Scientist: The target is a HIT domain-containing protein from Pseudomonadota, possibly just one domain of it: MEQFELDKRLDADTFSVAKLGLCELRLMNDKRWPWLILVPRRAKLAEIHDMTPLDQTMLTFEAAIVSQALKKATNCLKINTGALGNIVRQLHIHVIARNEGDAGWPGPVWGHGTRETYDDADAHDLIEKIRAAL

The starting binder is a nanobody, numbered sequentially along its chain: QVQLQESGGGLVQPGGSLRLSCAASGSTIGGNPAGWYRQAPGKQREPVAISLTVTRTLYAEPVKGRFTISRDNAQNKVYLQMNSLKPEDTAVYYCWLLRVKEIKISWGQGTQVTVSS

Where does it sit?

Colleague: On a mostly helical, hydrophobic surface. The nanobody's CDR2 covers target P53, L54 and T57, while CDR3 lies along M58, F61, A64, I65 and Q68 and reaches L134. Its framework meets target G21 and R41, as well as L54 and M58. Every structure and binding verdict here comes from computation, with no experimental measurement behind it.

Scientist: What does L58G do in the nanobody's CDR2?

Colleague: It comes out far behind the start in the prediction. Binder L58 rests against target P53 and L54, and with glycine there the complex has no reliable pose. Removing the side chain probably uncovers that hydrophobic patch and may loosen the backbone too.

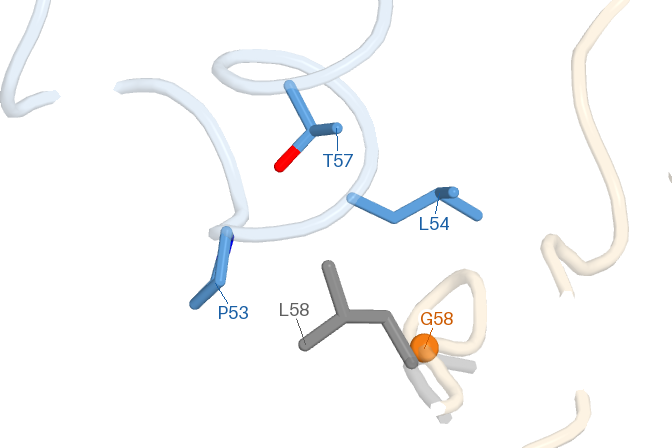
L58G beside target P53, L54 and T57, with the old side chain gray, the new one orange and target residues blue. These views use one predicted model apiece and draw its polar contacts as dashes; the text goes by what most predictions agree on, which may be fewer bonds.

Scientist: And W96A/L98E, in CDR3?

Colleague: The prediction puts that mutant far behind. Binder W96 covers target M58 and F61, and L98 also leans on F61. After the change, no dependable placement emerges. Losing a large ring and bringing a charge to a greasy surface could each hurt, and the pair doesn't separate them.

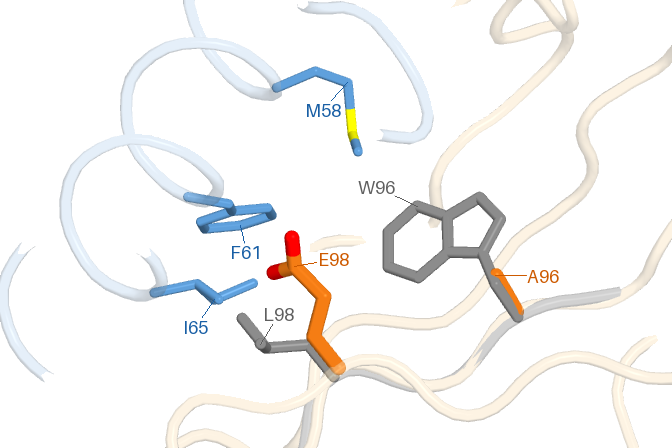
W96A/L98E laid onto the earlier design's pose, with target M58, F61 and I65.

Scientist: How about P33V/K104R, in CDR1 and CDR3?

Colleague: It comes out behind in the prediction. Binder P33 touches target F61 and K104 lies against L134, but the mutant's position is uncertain. Valine gives up proline's rigidity, while arginine keeps the charge with a bulkier tip. Either might be responsible.

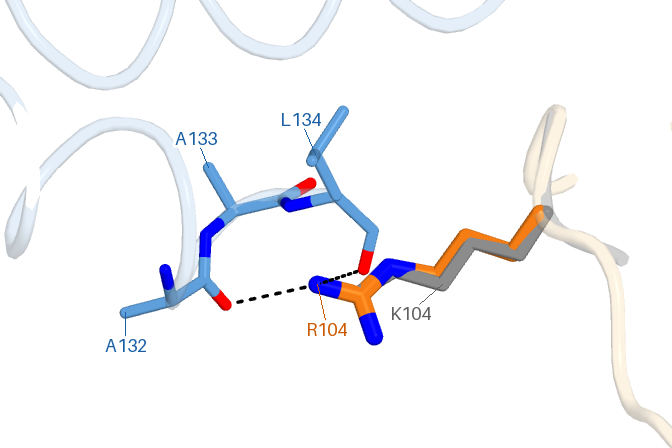
K104R near target A132, A133 and L134.

Scientist: What happens with G30S/L98F, also in CDR1 and CDR3?

Colleague: It comes out far ahead in the prediction and becomes the running best. Where leucine meets only target F61, F98 reaches both F61 and I65, plausibly because its broad ring covers more of the hydrophobic helix face. Binder position 30 has no consistent target contact as glycine or serine. The contacts point to F98, though serine could contribute indirectly, and both carry forward.

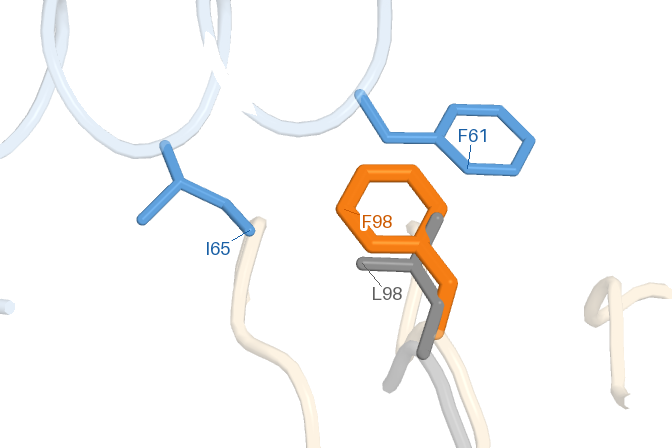
L98F with target F61 and I65.

Scientist: From there, what about F98L/I105M in CDR3?

Colleague: That falls behind the running best in the prediction. L98 still touches target F61 and I65, and M105 meets I65 as isoleucine does. Elsewhere, binder Q44 stops resting against target R41. Leucine may fill the space less well than the ring, but this mutant alone cannot assign the loss.

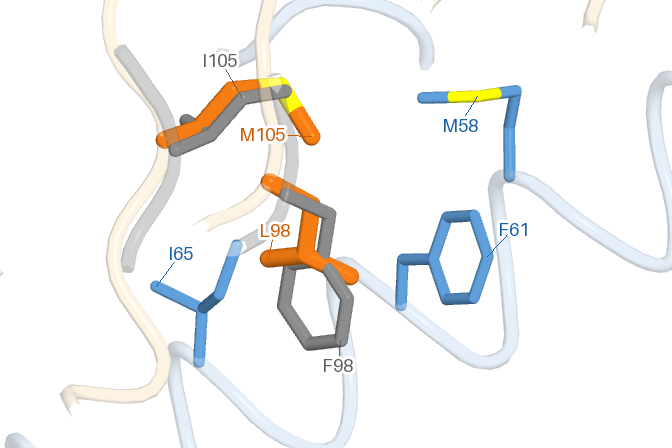
F98L/I105M with target M58, F61 and I65.

Scientist: What does I103E do, in the same loop?

Colleague: It finishes far behind in the prediction. Binder I103 nestles against target A64, I65 and Q68, and its backbone hydrogen-bonds to Q68. The glutamate mutant has no trustworthy pose. A carboxylate would probably have to shed water here without finding a positive partner.

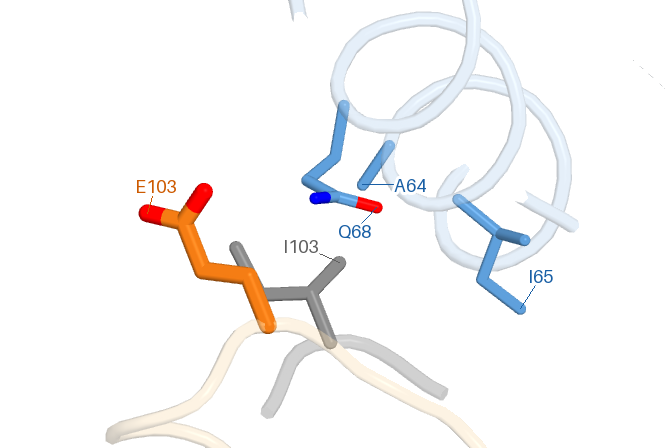
I103E beside target A64, I65 and Q68.

Scientist: And F98T/I103M?

Colleague: The predicted result is again far behind. The original side chains together span target F61, A64, I65 and Q68, whereas the mutant cannot be placed with confidence. Small, polar threonine seems a poor stand-in for the ring, although methionine's different shape may matter too.

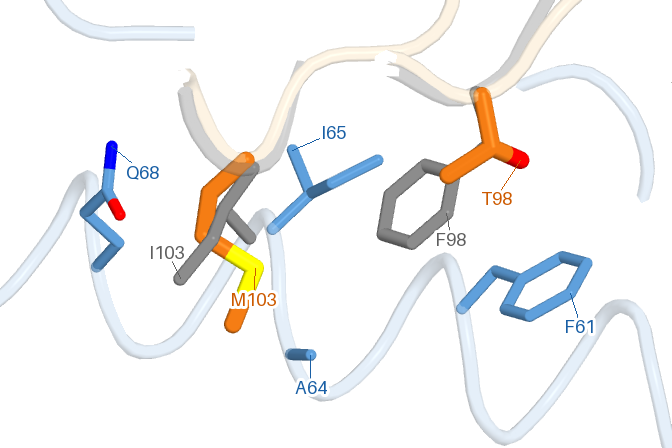
F98T/I103M with target F61, A64, I65 and Q68.

Scientist: How does I105M fare alone?

Colleague: It comes out ahead in the prediction and joins G30S/L98F in the running best. Isoleucine touches only target I65, while M105 extends across M58, F61 and I65. Its longer, flexible chain apparently fits along the helix. This also implicates F98L in the earlier loss, since that mutant differs from this one only at position 98.

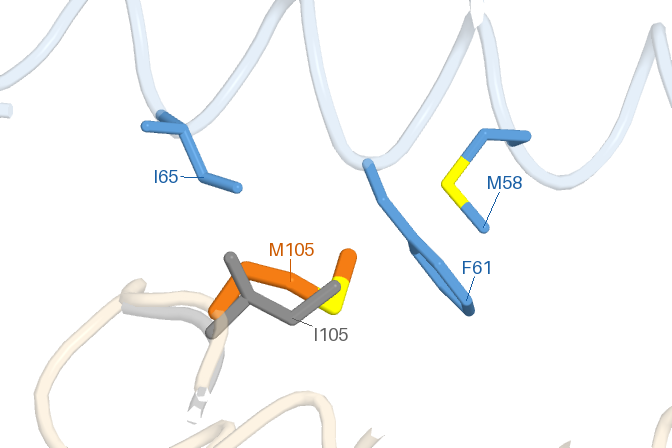
I105M against target M58, F61 and I65.

Scientist: Back in CDR1, what about P33F?

Colleague: In the prediction, it lands behind the running best. Both proline and phenylalanine contact target F61, so the larger ring finds no new partner. The contacts don't explain the drop, though proline may help hold the loop's shape.

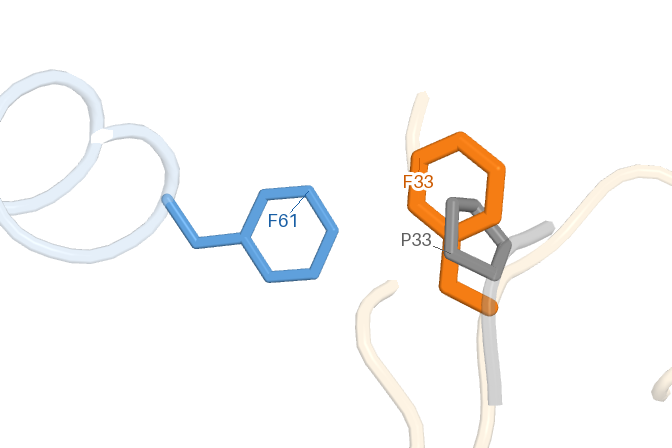
P33F next to target F61.

Scientist: What does I103R give?

Colleague: A mutant that comes out far behind in the prediction. Isoleucine's fit against target A64, I65 and Q68 gives way to an unresolved binding pose. Taken with glutamate, that suggests this spot tolerates charge of either sign poorly.

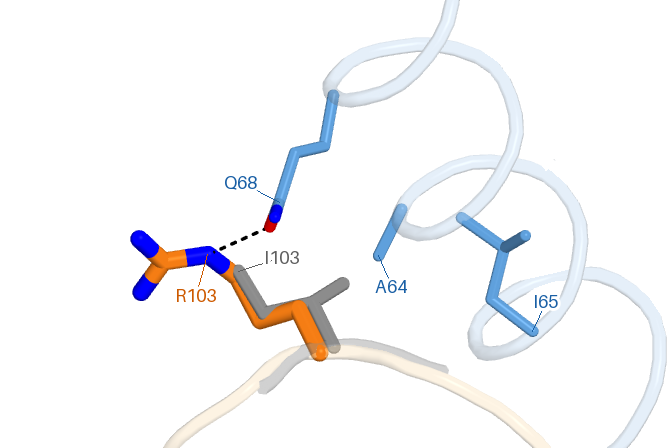
I103R beside target A64, I65 and Q68.

Scientist: And F98Y/M105L, in CDR3?

Colleague: The prediction places it behind. Y98 keeps target F61 and I65, but L105 holds only M58, giving up methionine's reach to F61 and I65. Binder I103 also loses its backbone hydrogen bond to target Q68. New contacts, from binder P47 to target D55 and binder W107 to target M58, apparently don't compensate. Leucine's shorter reach or tyrosine's hydroxyl could be the cause.

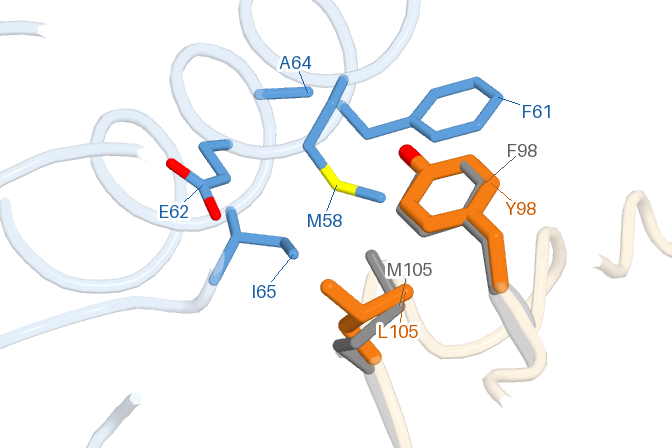
F98Y/M105L with target M58, F61, E62, A64 and I65.

Scientist: What about Y59R/F98V, in CDR2 and CDR3?

Colleague: That pair trails far behind in the prediction. Binder position 59 only grazes target L54 either way. V98 keeps F61 but loses I65, while binder M105 loses target M58 and K104 loses its hydrogen bond to the backbone of target L134. I suspect valine is too short, but arginine's share is unknown.

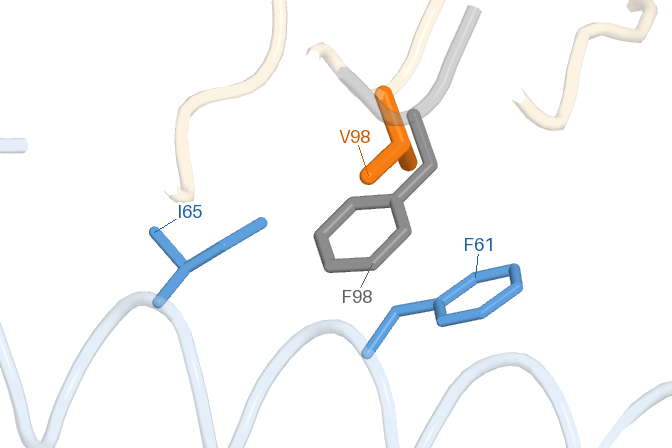
F98V with target F61 and I65.

Scientist: How does I50V/L58F do, around CDR2?

Colleague: It comes out behind in the prediction. V50 keeps target L54 but loses T57, while F58 adds P53 to its L54 contact. Binder E46 gains a salt bridge with target R42, yet M105 slips off M58 and F61. Reshaping this end may shift the nanobody at CDR3's expense, though neither substitution is isolated.

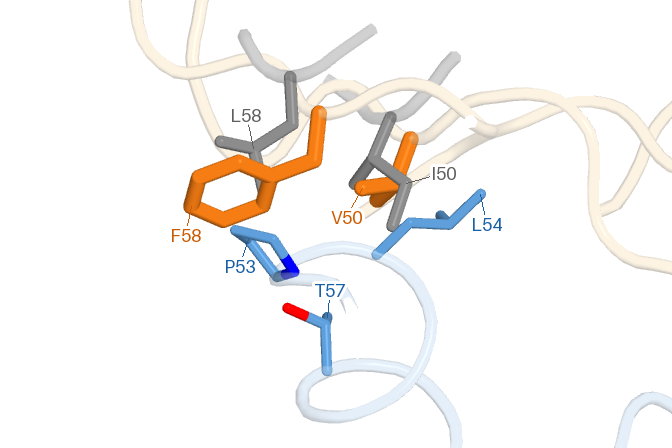
I50V/L58F with target P53, L54 and T57.

Scientist: And the charge reversal E102K in CDR3?

Colleague: It ends up behind in the prediction. The hydrogen bond to target Q68 survives, since it uses the binder's backbone. Farther away, binder I50 gains target M58, but Q44 no longer lies against target R41 and R45 loses its backbone hydrogen bond to R42. The local contacts don't account for the result.

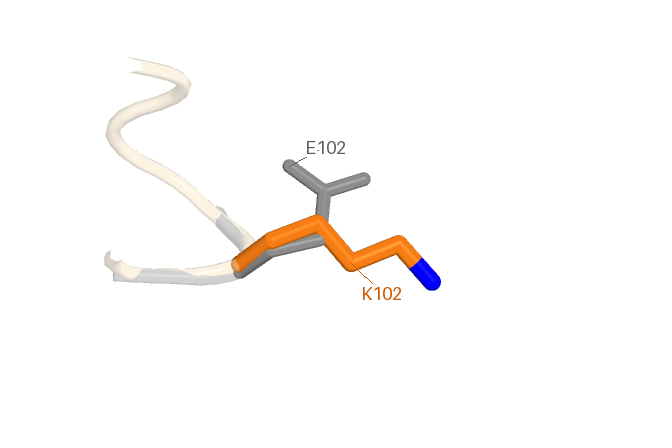
E102K, with no target residue close enough to be drawn.

Scientist: What does Y59D do in CDR2?

Colleague: It comes out about level in the prediction, so the running best keeps tyrosine. Either side chain merely brushes target L54, which probably explains the tolerance. That makes F98V the likelier culprit in Y59R/F98V, although aspartate cannot speak for arginine.

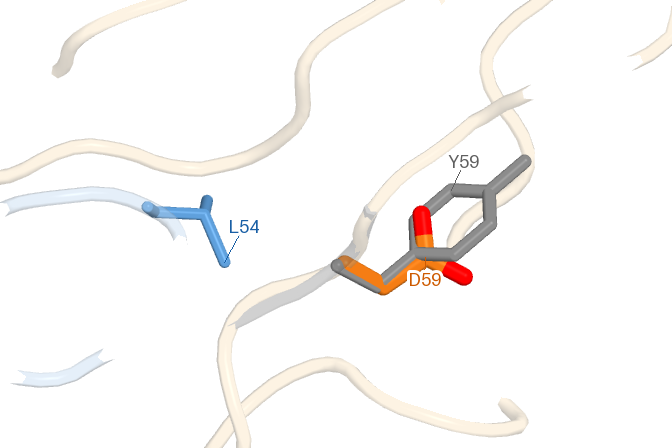
Y59D near target L54.

Scientist: What about W96F/I103M, in CDR3?

Colleague: The prediction leaves it behind. The smaller F96 retains target M58 but loses F61. M103 still meets A64, I65 and Q68, but without the backbone hydrogen bond. Binder L52 picks up target F61 and E46 pairs with R42, while the bonds from binder R45 and K104 to target R42 and L134 disappear. Tryptophan's breadth may matter, though methionine could share the blame.

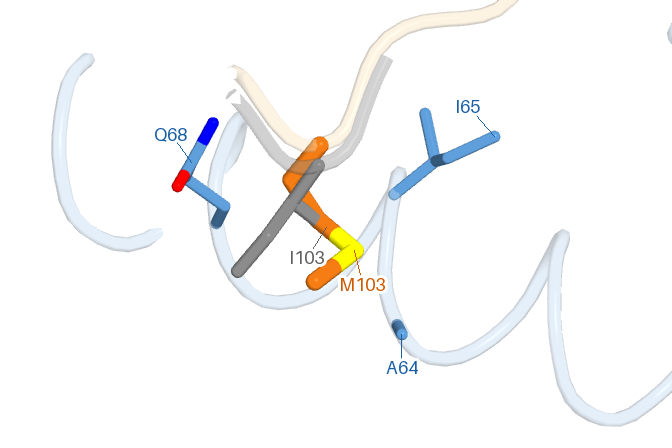
I103M with target A64, I65 and Q68.

Scientist: And I50D/I103Q, in CDR2 and CDR3?

Colleague: It is roughly level in the prediction and isn't carried forward. D50 keeps target L54 but loses T57. Q103 touches only Q68, without the backbone bond, and binder K104 loses its bond to target L134, while binder W107 gains target M58. The contacts don't explain why so much loss costs so little. At least in this pairing, position 103 accepts a neutral polar side chain.

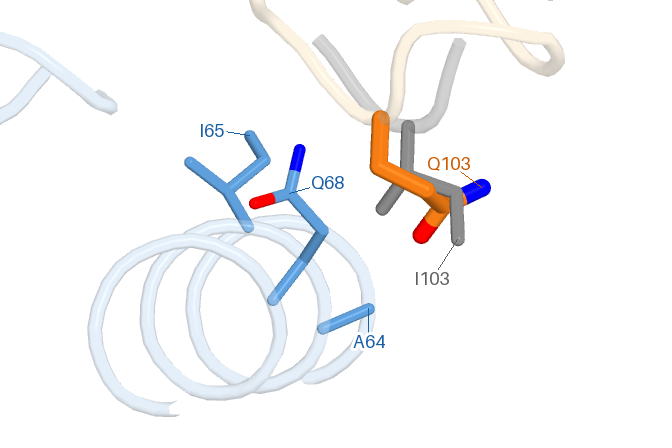
I103Q with target A64, I65 and Q68.

Scientist: Which design is best overall?

Colleague: The one carrying G30S/L98F/I105M, which comes out far ahead of the start in the prediction and has a confidently modelled interface: QVQLQESGGGLVQPGGSLRLSCAASGSTISGNPAGWYRQAPGKQREPVAISLTVTRTLYAEPVKGRFTISRDNAQNKVYLQMNSLKPEDTAVYYCWLFRVKEIKMSWGQGTQVTVSS

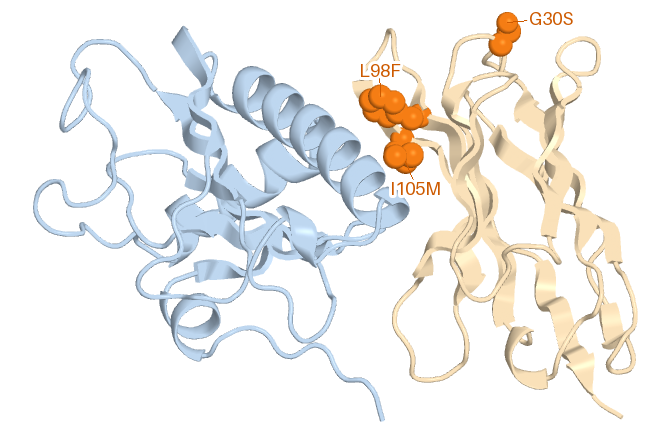
The whole final complex, with the target pale blue, the binder pale orange and side chains that differ from the start as orange spheres.

Scientist: So what does this target want from a binder?

Colleague: The predictions favor broad hydrophobic coverage of target M58, F61 and I65. On the binder, that means phenylalanine at 98 and flexible methionine at 105, alongside the large ring of W96, whose replacements appear only in pairs. They also favor keeping P33 against target F61, L58 against L54, and an uncharged residue at 103, where isoleucine fits A64, I65 and Q68.

Around that core, the modelled hydrogen bonds run from the backbone of binder E102 and I103 to target Q68, from binder K104 to the backbone of target A133 and L134, and from binder Q44 and R45 to target R41 and R42. Binder position 59 looks more forgiving, and 50 accepts aspartate in one pairing.

The predictions argue against a charge at 103, smaller side chains at 98, glycine at 58, phenylalanine at 33 and lysine at 102. They also suggest that new contacts at the rim rarely make up for losing coverage of the central helix.